# Shaping a minibinder for an Actinomyces PF08786 domain protein

The target is a PF08786 domain protein from Actinomyces.

Target sequence: MRDTINVQLAPGWQTITPDDLPPGMLDAAGDTVRYVAAAVPATPAYAPNLVAVRTTLDPDENPEETLFNSARLMADSIPGMRMIDEFPAAGSPEGRHLRSGIYILDDQALTVFQVAWVDQADDGIHLWTVTFTCTTREFGTVSEQFLAMSDTLEVAA

Starting binder: GILTEEDFKNYKLIRIIPRVILEPSVDDEDVESEEELEKYPIYIGRPIEKKGGKVIYKGFLYDPKKNTIDEILVELDEEDLEEN

Here is the predicted structure of the unmutated complex.
């Protein structure tokens, strides 16, 4: 049941089926994509997007350690990724962790903003990772949309 | 909402700094390159050190001519970093 995300999308964004995404947007090993959204531009540009992934912890994994280590996994999973900042959200009861990074894909700089937290459900303990991506050039203007949407993230049935 | 007003303020400390340092060039084509470089500002995170009214940040910048991301140290006056 707790297997998707509710989010209040910013203007110009819509939910997208995972099969319609450009190659390389999906996490592969051990991760499961549960929700995807993107801004639908009228022009040929890298579309700002949001990808929610849920990973089930093994019974012997420590949830707090897994959450803190997940920032390193973001940096390690993408060649050349550089972490800009990471910090816990001050008012989050789940202790949600925020981080941002920059990397190059096919001669294009991309900036990511990522929100991660642990959700305890009847069927196990799950790490949620929601990654917002846009071109580095657009991040200065798009980042407020990322923040506003991230503030509305809820795990849903 | 899950994020507090303080969380929003903390994230907005990721600042965009103009890239005047990367404009040296020998060719006319560099005018377009200089404009392109100004579209890729320097991102800084939270401070890593404070010394005598100065704050030092780890910064990252993208150079579209070289297709590289460079890590640099950015030193700013505390007065220049006030949130407005």

Every structure and effect on binding described here is a computed estimate, presumably reasonable but not measured.

## The binder's first two strands and the loop between them

What happens when I17G removes a side chain from a binder loop? Predicted binding becomes much stronger. Ile17 has no steady target contact, and Gly17 only grazes the target's Leu147, but the whole binder shifts. Its Ile16 gains the target's Ser143 and Leu147, its Pro18 meets the target's Phe87, and its Lys39 leaves the like-charged target Arg137. Glycine's flexibility may allow a better fit, despite a lost backbone hydrogen bond to the target's Asp85. This becomes the working design.

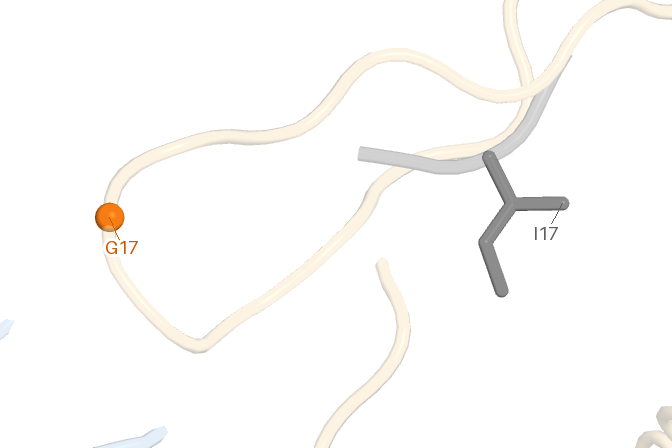
I17G, with the old binder laid onto the new pose, the old residue gray and the new orange; target residues, blue in close-ups, are too distant to draw. Here and below, any dashes link polar atoms that lie close in one sampled model; some don't hold up in repeat predictions, and the text doesn't count them.

How do I16L in the first strand and N67K in the fifth fare together? The pair ranks lower. Leu16 trades the target's Ser143 for Phe113, while Lys67 reaches the target's Asp107 but gives up Ile104 and a hydrogen bond to the Asp106 backbone. Either mutation could be responsible, and neither is kept.

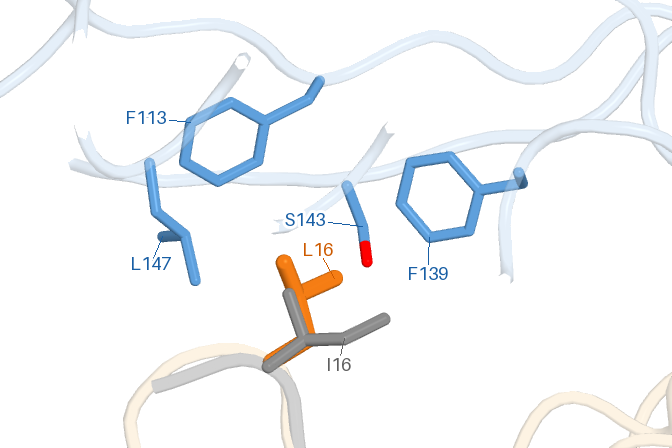
I16L, shown with the target's Phe113, Phe139, Ser143 and Leu147.

What about E23Q in the second strand, with L61V in the fourth? These are expected to help, and both join the working design. Position 23 brushes the target's Arg137 and Gly140 before and after, position 61 has no steady target contact, and hydrogen bonds are lost elsewhere. The contacts do not explain the gain.

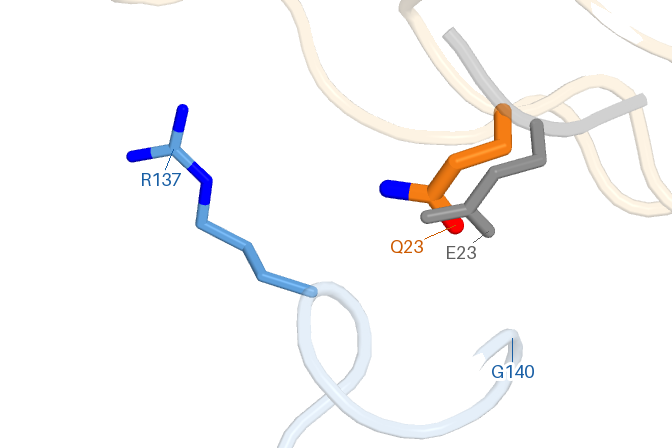
E23Q beside the target's Arg137 and Gly140.

## The third strand and its surroundings

Do two conservative mutations, I42L in the third strand and E83D near the binder's end, make a difference? They underperform in silico and are dropped. Neither position holds a target contact, before or after. The binder's Arg46 loses its salt bridge to the target's Asp85, which suggests an indirect cost.

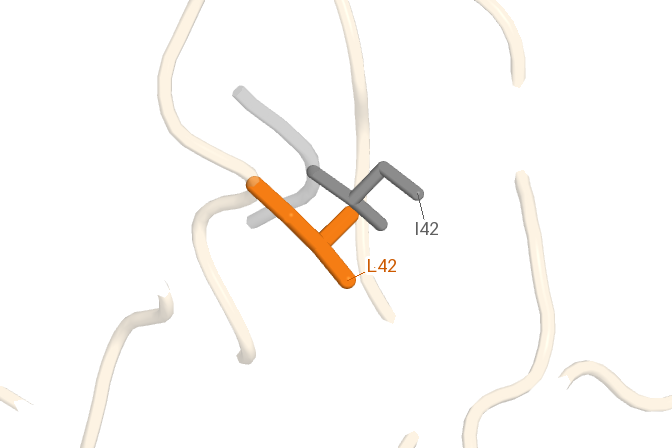
I42L, with no target residue near enough to draw.

What follows from G17S in the loop and Y43D in the third strand? Predicted binding is far weaker. The binder's Tyr43 lies against the target's Ile84, Ile102, Thr111, Thr136 and Phe139, hydrogen-bonding to Thr111 and the Thr136 backbone. Asp43 retains only Ile84. A short, charged side chain probably suits this largely hydrophobic patch poorly, though Ser17, which skims the target's Phe87, may also undo glycine's benefit. The working design stands.

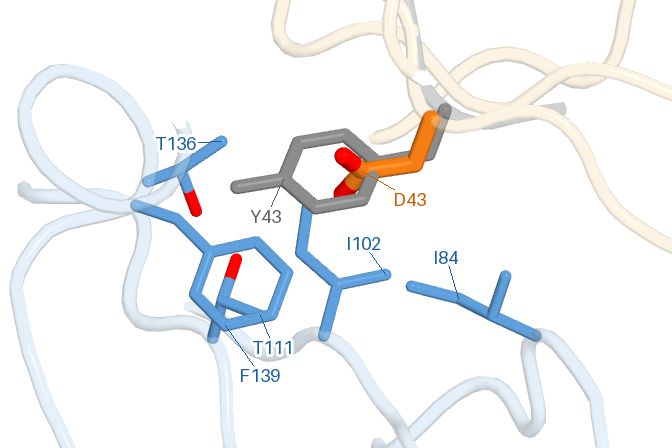
Y43D among the target's Ile84, Ile102, Thr111, Thr136 and Phe139.

Suppose I42L returns, now with L81E near the binder's end? This round is computed to be favorable, and both mutations are carried forward. Leu42 now rests against the target's Thr136 and Arg137. The binder's Ile44 gains the target's Ile84 and Phe139, and its Arg19 hydrogen-bonds to the target's Ser100, although some other contacts lapse. Position 81 has no steady target contact in either form. Since I42L fares differently with different partners, leucine alone cannot take the credit.

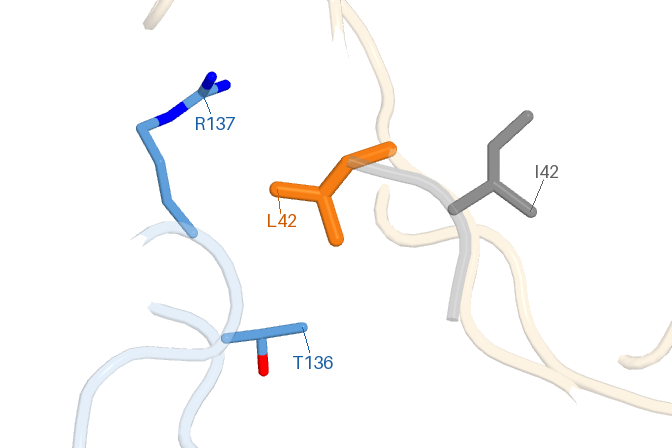
I42L with the target's Thr136 and Arg137, the old binder laid onto the new pose.

## The second and third strands side by side

How does the design respond to a charge reversal, R19E, combined with I44L? It ranks far lower, so both are discarded. Glu19 still makes hydrogen bonds, but replaces a salt bridge to the target's Asp85 with a close approach of like charges. Leu44 loses the target's Phe139 and scarcely reaches Ile84. Both changes are plausible costs.

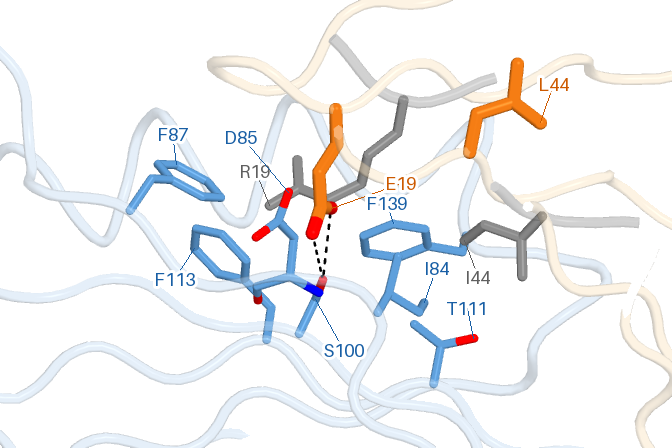
R19E and I44L, with target residues including Ile84, Asp85, Ser100 and Phe139.

What does Q23D do alone? It is expected to hurt badly, and Gln23 stays. The faint contact with the target's Arg137 disappears, the binder shifts, and its Arg19 loses the hydrogen bond to the target's Ser100. Neutral glutamine may suit this position better than either acid, though so light a contact explains little.

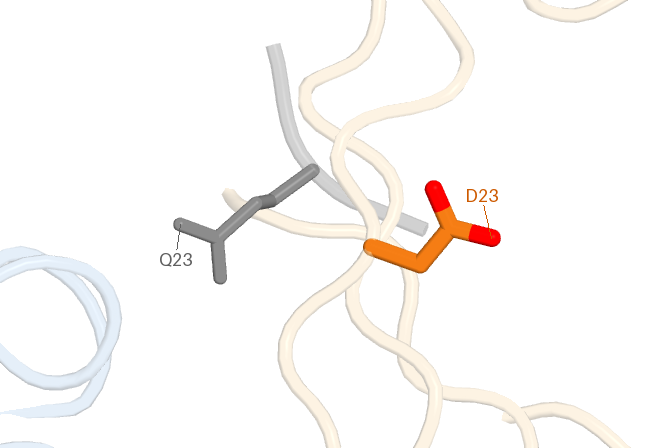
Q23D, with the old binder laid onto the new pose and no target residue in drawing range.

And I44L by itself? The variant underperforms by a wide margin in silico and is set aside. Again Leu44 loses the target's Phe139 and nearly loses Ile84, while the binder's Leu42 leaves the target's Thr136 and Arg137. The predicted damage therefore needs no charge reversal at position 19. Isoleucine's branching close to the backbone probably suits both the strand and this hydrophobic patch.

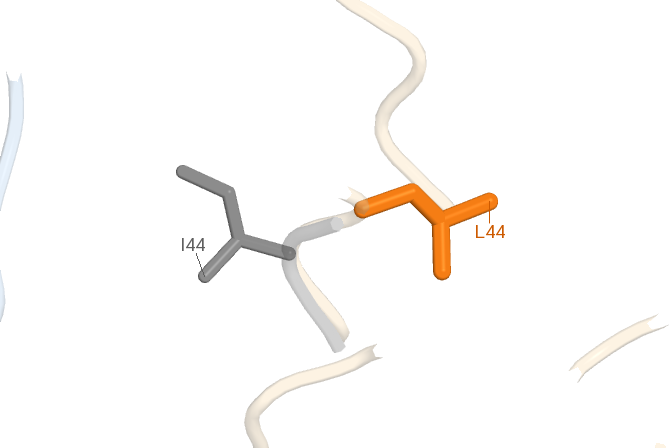
I44L, with the old binder laid onto the new pose and no target residue close enough to show.

What comes of exchanging the second strand's proline through P24E? Predicted binding weakens greatly, so proline remains. Pro24 just grazes the target's Arg137, and Glu24 forms no steady contact despite its complementary charge. The binder shifts, losing the salt bridge from its Arg19 to the target's Asp85. Proline may matter mainly for holding the backbone's shape.

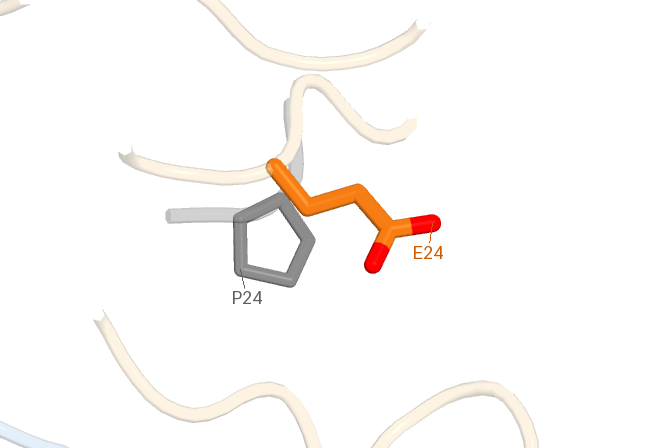
P24E, with the old binder laid onto the new pose and no target residue near enough to appear.

## The helix and the wider sheet

How do L37W in the helix and Y62M in the fourth strand compare with the working design? They rank lower and are not kept. Trp37 lies against the target's Arg137 but lacks Leu37's backbone hydrogen bond to it. Met62 finds new neighbors, including the target's Ile102 and Tyr103, but loses tyrosine's hydrogen bond to the target's Asp107 backbone. The binder's Asn67 also releases Asp107. The new packing may not repay these lost bonds.

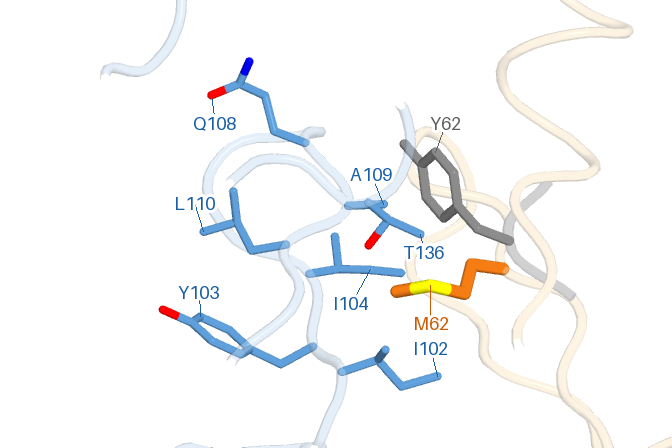
Y62M, with target residues including Ile102, Tyr103, Ile104 and Ala109.

What if I44M accompanies F60G in the fourth strand? The combination is computed to be highly unfavorable and is dropped. The binder can no longer be placed reliably, so its new contacts are unknown. Glycine removes a ring that covers the target's Arg82, Ile84 and Ile102, while methionine replaces an isoleucine already shown to be sensitive. Either could disrupt the hydrophobic fit.

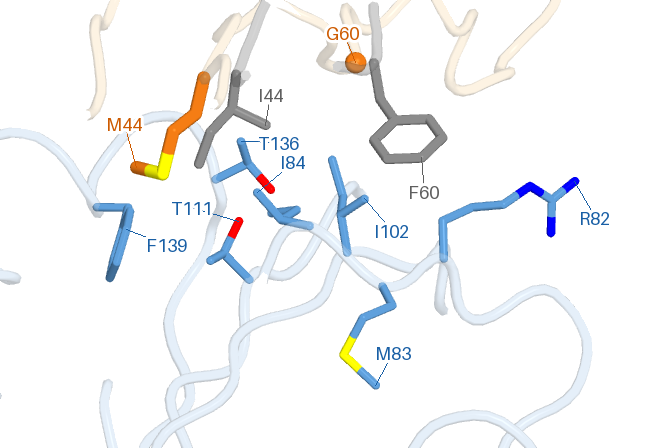
I44M and F60G laid onto the earlier pose, with target residues including Arg82, Ile84, Ile102 and Phe139.

Where do I16K in the first strand and I69M in the fifth leave the design? It ranks far lower, and both isoleucines stay. Met69 preserves the contacts with the target's Ile102, Tyr103 and Ile104. Lys16 hydrogen-bonds to the target's Gly140 backbone but loses Phe139 and Ser143. That makes lysine the likelier culprit, although this round does not isolate it.

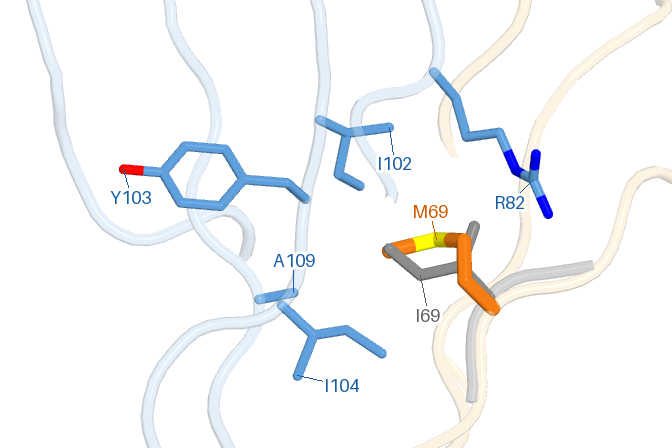
I69M, with target residues including Ile102, Tyr103 and Ile104.

## Facing the target's Asp85 and Phe139

What is the effect of a small polar residue in the second strand, R19S? Predicted binding is weaker, and arginine is retained. Ser19 hydrogen-bonds to the target's Asp85, but the salt bridge and the bond to the target's Ser100 are gone. Arginine's charge and reach probably both contribute.

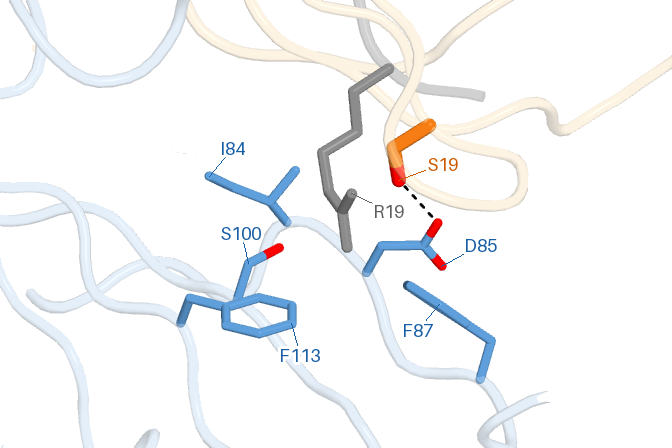
R19S, with target residues including Asp85, Phe87 and Ser100.

How does the third strand take R46P? The mutation is expected to hurt greatly and is left out. The binder's Arg46 lies along the target's Ile84 and Asp85 and hydrogen-bonds to the Ile84 backbone. Pro46 only brushes them, and the binder shifts. Proline cannot donate that bond and may also distort the strand.

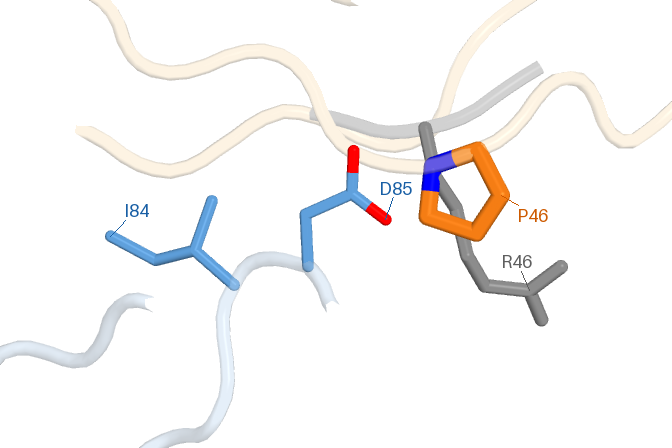
R46P with the target's Ile84 and Asp85, the old binder laid onto the new pose.

What about I21F in the second strand with N67V in the fifth? The pair underperforms severely in silico, and no dependable binding arrangement emerges. Phenylalanine may be too bulky where the binder's Ile21 meets the target's Phe139, and valine cannot reproduce Asn67's side-chain hydrogen bonding to the target's Asp107. Their effects cannot be separated, and neither is kept.

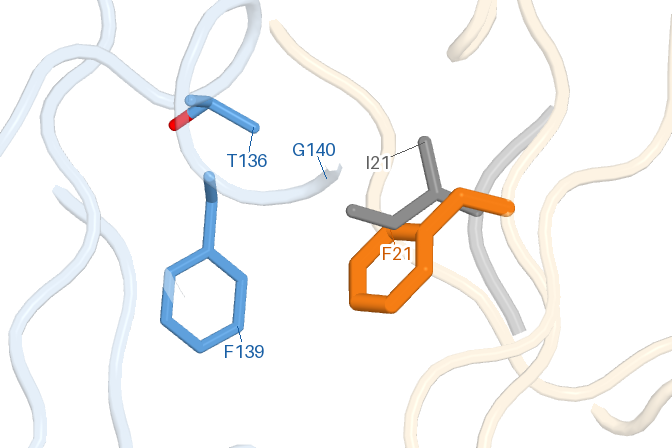
I21F laid onto the earlier pose, with the target's Thr136, Phe139 and Gly140.

## The interface as a whole

The best design carries I17G, E23Q, I42L, L61V and L81E. Its predicted binding is far stronger than the starting binder's, and its interface is modelled with confidence.

Final binder: GILTEEDFKNYKLIRIGPRVILQPSVDDEDVESEEELEKYPLYIGRPIEKKGGKVIYKGFVYDPKKNTIDEILVELDEEDEEEN

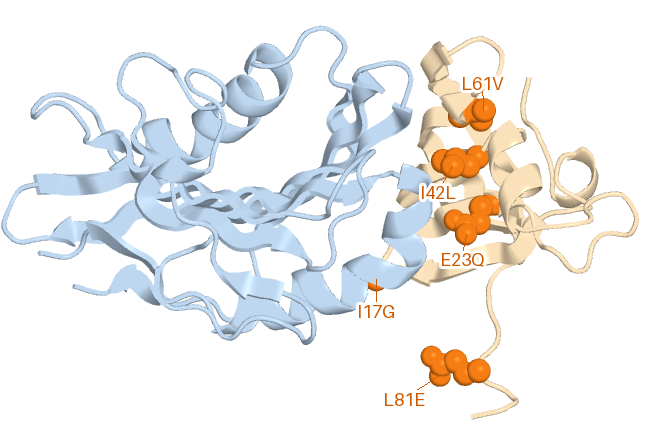
The final complex, with the target pale blue, the binder pale orange and the side chains that differ from the start as orange spheres.

What does this target want? The predictions favor well-fitted hydrophobic side chains along the binder's strands. Ile16, Ile21 and Ile44 meet the target's Phe139; Ile44 and Phe60 cover its Ile84; Phe60, Tyr62 and Ile69 span its Ile102 to Ile104 stretch; and Leu42 adjoins its Thr136 and Arg137.

Around that core, they favor the binder's Arg19 and Arg46 beside the target's Asp85, and hydrogen-bond donors, Tyr62 and Asn67, facing the target's Asp107. The binder's Gly17, Gln23 and Pro24 are preferred despite little direct contact, perhaps because they influence how it sits.

Single mutations argue against leucine at binder position 44, proline at 46, serine at 19, aspartate at 23 and glutamate at 24. Paired mutations suggest, less firmly, avoiding charges at 16 and 43, added bulk at 21 and removal of the ring at 60.